The target is a DUF4649 domain-containing protein from Enterococcus.

Target sequence: MLEIHYLKNGSKEIATVESPERFLASQYLEVPPFEDHYPVEEVFLDGKRITLRDRTISGLFNYLNTK

Starting nanobody, numbered sequentially along its chain: QVQLQESGGGLVQAGDSLRLSCAASGRTFSIKLMGWFRQAPGKEREFVAGIGWSSSSTHYADFVKGRFTISRDNVKNTVYLQMNSLKPEDTAVYYCAAFAGIIVRLNADDVDYWGQGTQVTVSS

The two are predicted to dock like this:
């Protein structure tokens, strides 16, 4: 279970995604649910906090794609 | 298909503590976040605190200012709100809330399931 805390136009939203694979697949859609530049405040994967060097959706994508 | 049952409300004096409990039953696997809202007379329901999939995924309204702590017991499917240093302005009906949406804003419009509410009254 992936939990993503991000800002969309300054407003906080929390997304729950079943797996990293589901998140990665969603970003290949014609209209992805998350824009690459959205700031990411926190991410939890299976209850564990993830630390990102690049705190954006694109940074999260790159982190998960190399794990 | 989710039932939420609150308990722990009551009448206390300013400076006292209370712990609210919310037990979830039914199709609880659909729940993504749980939390607490409150409604004072003549006001709209306002977000108090929320907890996500991770027990460390906690969210608080600004007016909480560290006085309240949300936690959960996954074995009991129960969420707790520890309320310390209570003030008369904390007087309200407190509602347990559950969010089943995959994208959630922490506001009443996004809540999928409500509890019945429990009255908290703080006298000066």
């Amino acid at each position: 279970m992936l939990e993503i805390h991000y800002l969309k136009n300054g407003s906080k939203e929390i997304a729950t995604v079943e797996s990293p694979e589901r998140f990665l697949a969603s970003q290949y859609l014609e209209v992805p649910p998350f824009e690459d530049h959205y700031p990411v405040e926190e991410v939890f994967l299976d209850g564990k906090r993830i630390t990102l060097r690049d705190r954006t959706i694109s940074g999260l994508f790159n982190y998960l794609n190399t794990k | 298909q989710v039932q939420l049952q609150e308990s722990g409300g009551g009448l206390v004096q300013a400076g006292d503590s209370l712990r609210l409990s919310c037990a979830a039953s039914g199709r609880t696997f659909s729940i993504k976040l749980m939390g607490w809202f409150r409604q004072a007379p003549g006001k709209e329901r306002e977000f108090v605190a929320g907890i996500g999939w991770s027990s460390s995924s906690t969210h608080y309204a600004d007016f909480v200012k560290g006085r309240f702590t949300i936690s959960r017991d996954n074995v009991k499917n129960t969420v707790y709100l520890q309320m310390n240093s209570l003030k008369p302005e904390d007087t309200a009906v407190y509602y347990c809330a559950a969010f089943a949406g995959i994208i959630v804003r922490l506001n009443a419009d996004d809540v999928d399931y409500w509890g019945q509410g429990t009255q908290v009254t703080v006298s000066s």

All structures and shifts in binding described here were computed from modelled interfaces, not measured.

The first variant, S57->N in CDR2, was predicted to impair binding. Serine had hydrogen-bonded to the target's E3 and H5 and rested against its F44. Asparagine kept these contacts, but the binder's S54 lost its packing against target F44 and G47, and its H59 lost a hydrogen bond to target K12. The larger side chain may have displaced its neighbours.

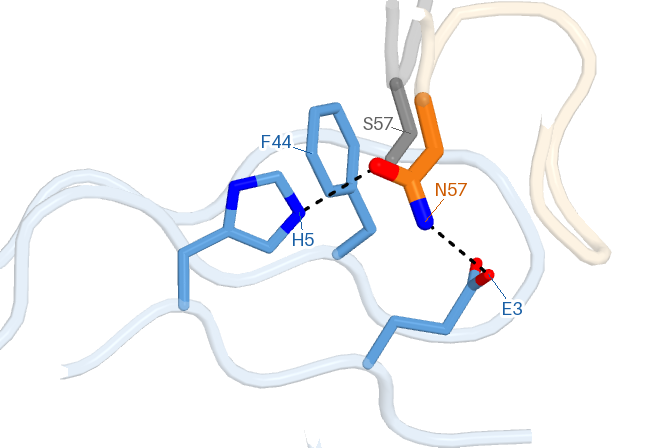
S57->N, with the old side chain in gray, the new one in orange and target residues E3, H5 and F44 in blue. Dashes in these pictures mark polar contacts in a single prediction; the description keeps to bonds found in a majority of the models.

W53->Y, also in CDR2, left predicted binding about the same. Tyrosine retained the contact with target M1 and the backbone hydrogen bond to target E3. It also reached the target's D46 and G47, without evident benefit, so the starting design remained the running best.

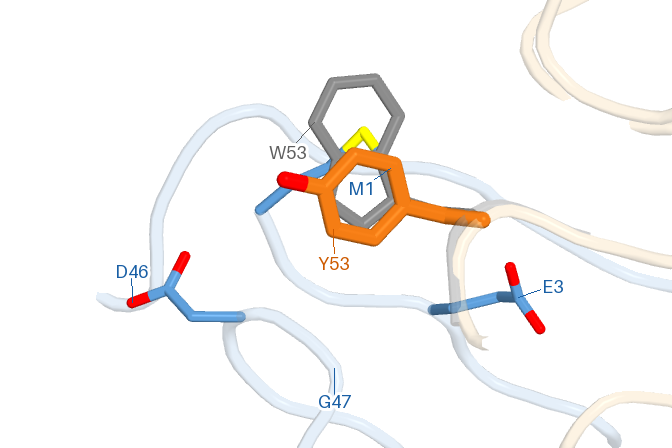
W53->Y beside target M1, E3, D46 and G47.

With H59->Y in CDR2, the modelled interaction got much weaker. Histidine had lain against the target's H5 and I14 and hydrogen-bonded to its K12. The variant could not be placed reliably on the target, perhaps because the longer aromatic side chain lacked room.

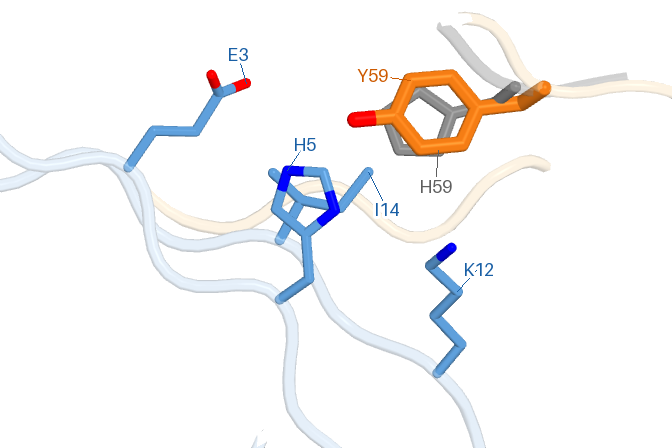
H59->Y with target E3, H5, K12 and I14.

A variant combining W53->F, S57->N and R105->P came out far behind in the prediction. The original residues had touched the target's M1, E3, H5, F44 and E13, and no dependable complex emerged after their replacement. S57->N had been unfavourable alone, and proline could have distorted CDR3, but the loss could not be assigned to one change.

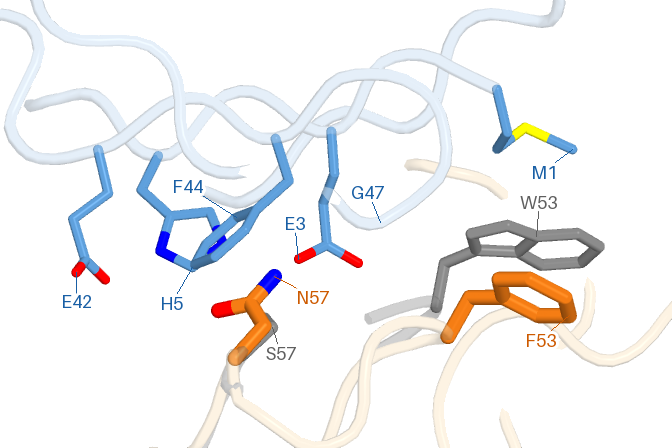
S57->N and W53->F laid onto the earlier design's pose, near target M1, E3, H5 and F44.

V104->Q in CDR3 was expected to hurt binding badly. Valine's backbone had hydrogen-bonded to the backbone of I14, in a target strand, whereas the variant's position was uncertain. Valine branches close to the backbone and favours an extended chain, so it may have held the loop in shape for this pairing.

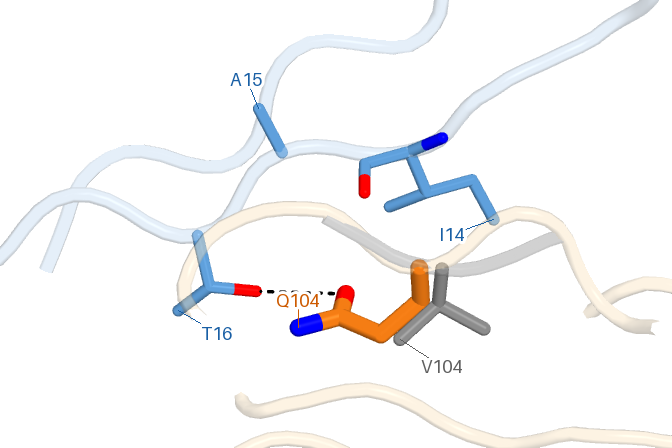
V104->Q alongside target I14, A15 and T16.

Next door, I103->W was predicted to diminish binding sharply. Isoleucine had packed against target E13, and the model found no convincing arrangement with tryptophan. Its double ring was probably too bulky so near the paired backbones.

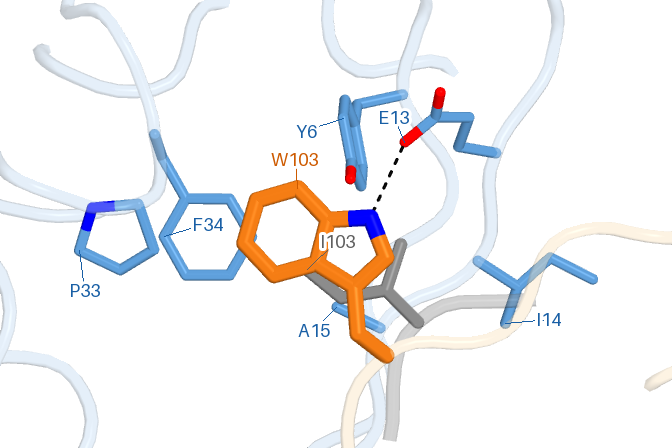
I103->W among target Y6, E13, A15 and F34.

Made together, W53->R, S56->R and D110->S weakened the modelled interaction greatly. The binder's W53 had contacted target M1 and E3, and its S56 target F44, while D110 had no steady partner. The variant's contacts could not be established. Long, charged arginines may have suited the nonpolar methionine and phenylalanine poorly, though none of the changes was tested alone.

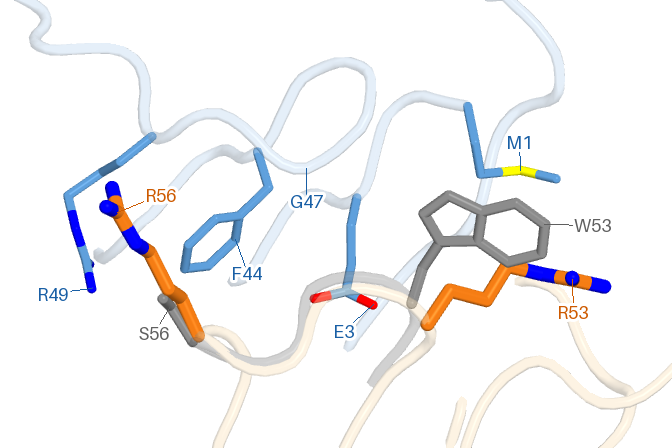
W53->R and S56->R laid onto the earlier design's pose, near target M1, E3, F44 and R49.

K32->Y in CDR1 came out behind in the prediction. Tyrosine kept lysine's contact with target T16 and added one with target M1, while the binder's I103 gained contact with target F34. The added packing did not explain the result; losing the positive charge may have mattered more.

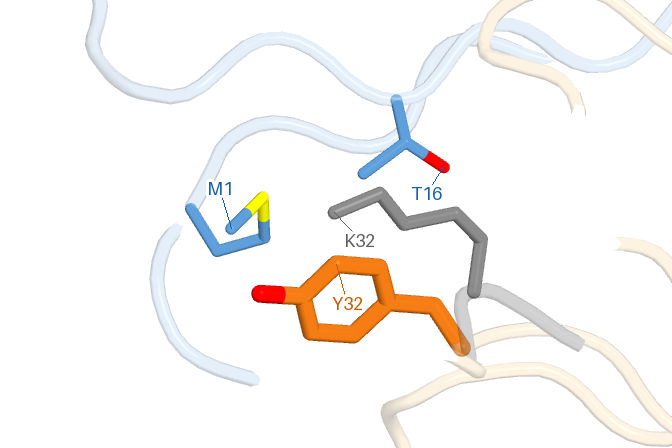
K32->Y next to target M1 and T16.

I103->P was predicted to impair binding severely. The isoleucine that had rested on target E13 was gone, and no reliable placement was found. Proline restricts the backbone, and here it sat between binder residues 102 and 104, whose backbone hydrogen bonds to the target it plausibly disturbed.

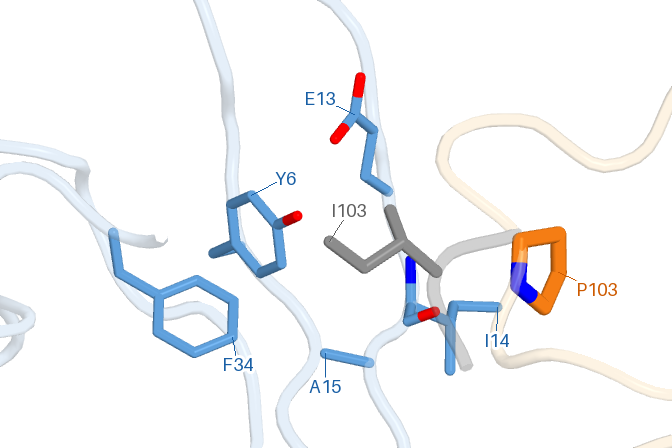
I103->P laid onto the earlier design's pose, with target Y6, E13, I14, A15 and F34.

I102->L in CDR3 was predicted to improve binding, and this variant became the running best. Both residues made the same backbone-to-backbone hydrogen bond with target T16, so the contacts did not account for the gain. Moving the side chain's branch away from the backbone may have eased the local fit.

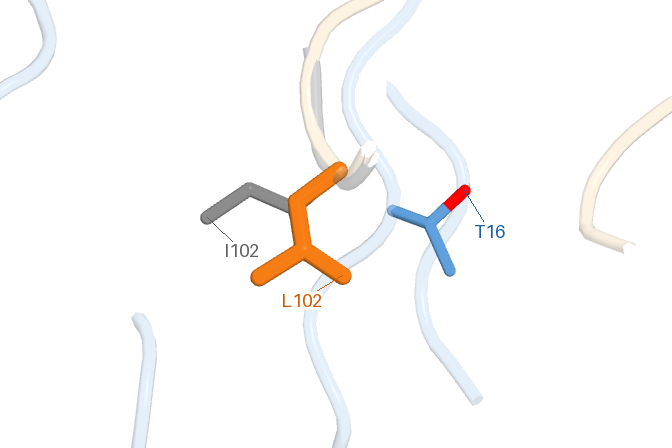
I102->L beside target T16.

On that new background, L106->V in CDR3 made the modelled interaction far weaker. Leucine had made a hydrophobic contact with target I14, and the valine variant had no well-defined position on the target. Valine is also nonpolar but shorter, which suggested that reach mattered here.

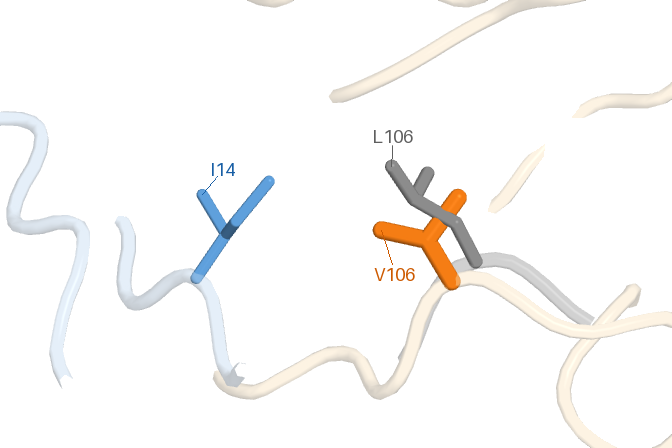
L106->V with target I14.

S57->N, tried again with L102 present, was expected to hurt. Asparagine again preserved the hydrogen bonds to target E3 and H5. The binder's S54, however, lost its packing against target F44 and G47 and its hydrogen bond to the G47 backbone. This repeated disturbance supported the idea that position 57 needed a small residue.

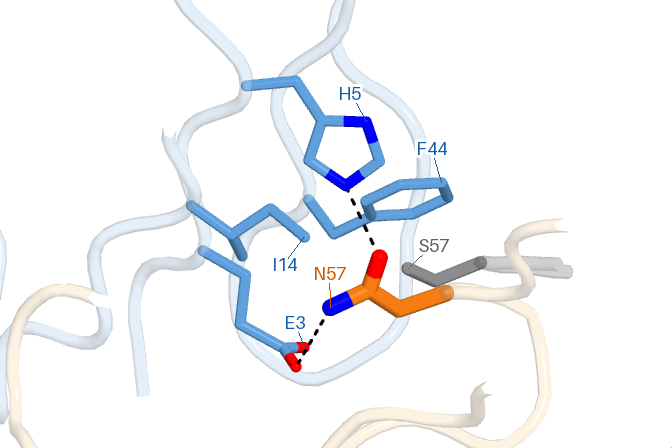
S57->N near target E3, H5, I14 and F44.

The prediction put V104->W far behind the running best. Valine had paired its backbone with target I14, but tryptophan yielded no trustworthy complex. A polar and an aromatic replacement had now fared alike, pointing to valine's compact, branched shape as the likely requirement.

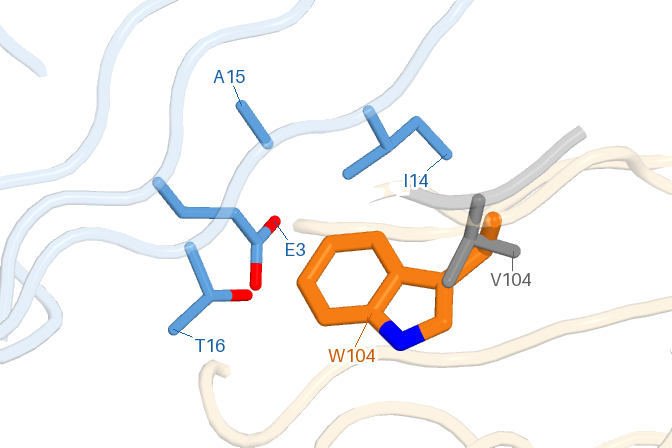
V104->W laid onto the earlier design's pose, with target E3, I14, A15 and T16.

H59->N was predicted to boost binding, and it joined I102->L in the running best. Asparagine kept the hydrogen bond to target K12 while giving up histidine's packing against target H5 and I14. Taken with the tyrosine result, this suggested that a small polar side chain fitted the site better than a ring.

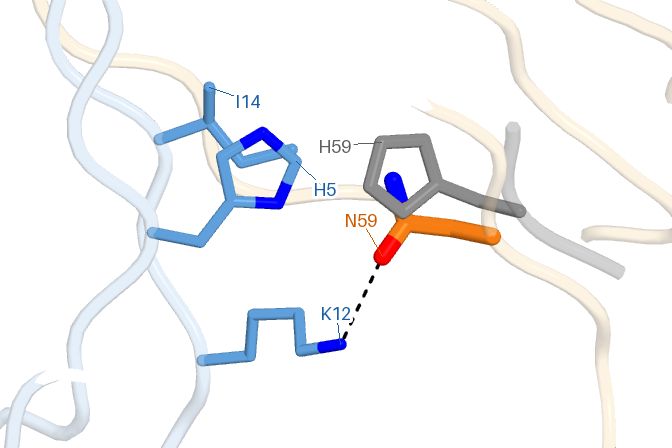
H59->N beside target H5, K12 and I14.

R105->Y in CDR3 was expected to hurt binding greatly. Arginine had lain against target E13, and the tyrosine variant could not be positioned with confidence. A flexible, positively charged side chain probably complemented that glutamate in a way a neutral ring could not.

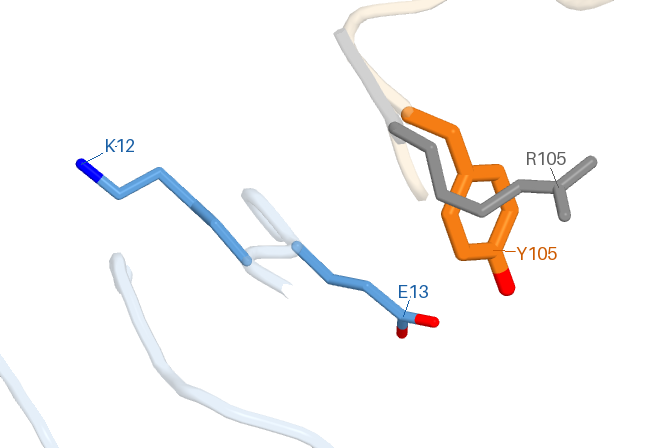
R105->Y laid onto the earlier design's pose, near target K12 and E13.

W53->L made little difference to predicted binding and was not kept. In the running best, tryptophan's only contact was its backbone hydrogen bond to target E3, which leucine also made. The binder's L33 lost contact with target I14, at no apparent cost.

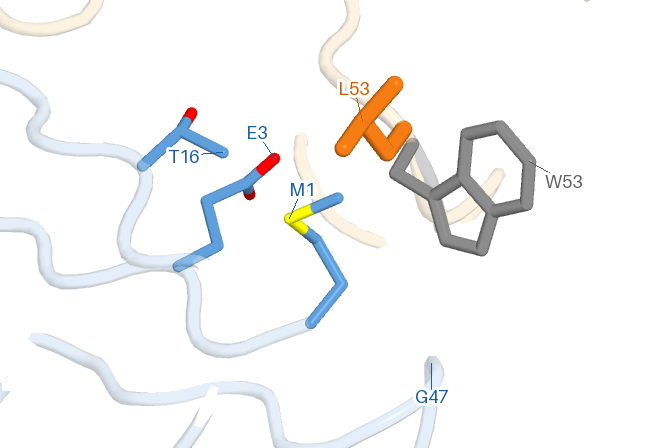
W53->L with target M1, E3, T16 and G47.

N59->T came out about level in the prediction, so asparagine stayed. Threonine packed against target K12 instead of hydrogen-bonding to it. Modest size therefore seemed more important at this position than that particular bond.

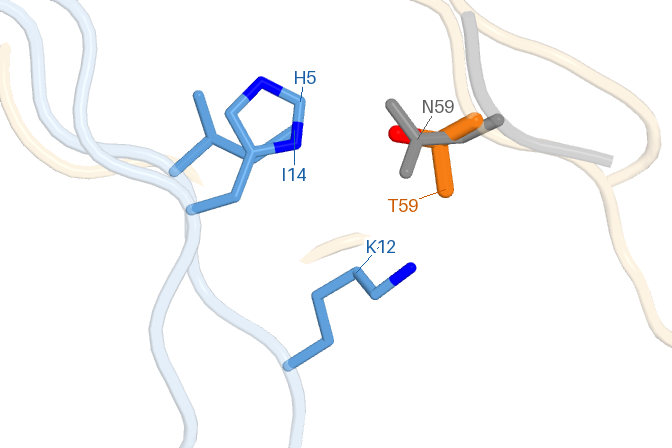
N59->T among target H5, K12 and I14.

With K32->Q, the modelled interaction got weaker. Glutamine touched target T16 just as lysine had, so the contacts offered no explanation. Both replacements tried here removed a positive charge, which may have been useful against a target rich in acidic residues.

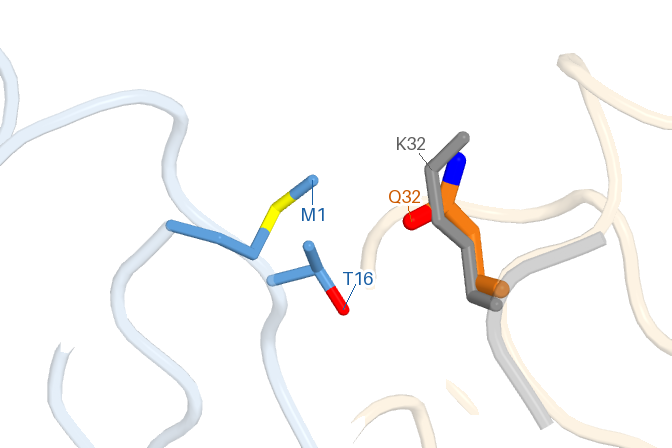
K32->Q near target M1 and T16.

A variant combining S54->Y, L102->Y and D110->S came out ahead in the prediction and became the running best. The binder's Y102 kept the backbone hydrogen bond to target T16 and also packed against that residue. In CDR2, Y54 lay against target M1, whereas serine had contacted target F44 and G47. The binder's S55 now touched target F44 and hydrogen-bonded to target E3, while W53 lost its backbone bond to that glutamate. Binder position 110 still had no steady contact. Either tyrosine's broad ring could have helped, but the effects of the three changes were not separated.

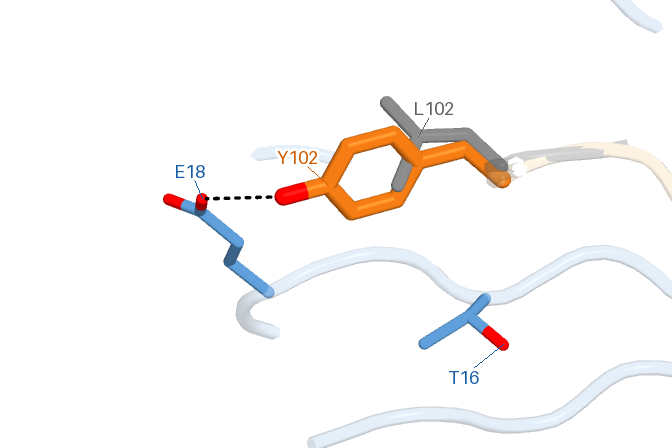
L102->Y beside target T16 and E18.

That variant was the best overall, with predicted binding far better than the starting design's and a confidently modelled interface. It carried S54->Y, H59->N, I102->Y (by way of leucine) and D110->S.

Final sequence: QVQLQESGGGLVQAGDSLRLSCAASGRTFSIKLMGWFRQAPGKEREFVAGIGWYSSSTNYADFVKGRFTISRDNVKNTVYLQMNSLKPEDTAVYYCAAFAGYIVRLNADSVDYWGQGTQVTVSS

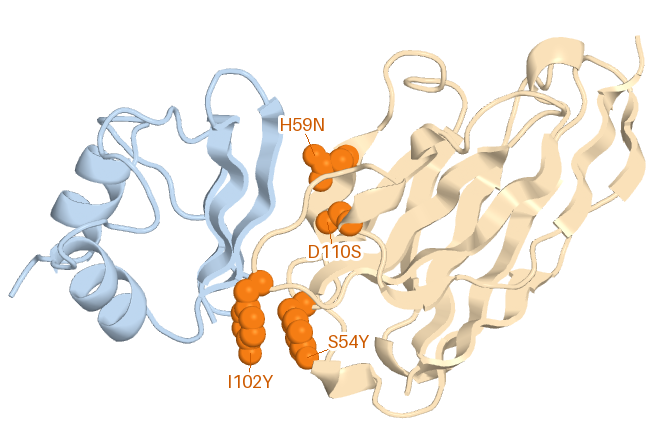
The whole final complex, with the target in pale blue, the binder in pale orange and side chains that differ from the start as orange spheres.

The predictions favoured a binder whose CDR3 ran along the target strand from E13 to T16, with binder positions 102 and 104 pairing backbone to backbone with target T16 and I14. Position 102 accepted leucine or, alongside other changes, tyrosine. The rest of that stretch did best unchanged: I103 against target E13, A15 and F34, a compact V104, a positive R105 beside target E13, and L106, long enough to reach target I14. Aromatic rings at 103 to 105, proline at 103, glutamine at 104 and the shorter valine at 106 were all strongly disfavoured.

In CDR2, the predictions favoured small polar residues: serine at 57, against target E3 and F44, and asparagine or threonine at 59, beside target K12. Asparagine at 57 and tyrosine at 59 were changes to avoid. Position 53 tolerated tyrosine or leucine, while tyrosine at 54 had support only as part of a combination. In CDR1, lysine at 32 was preferred over both neutral replacements, even the one that touched more of the target.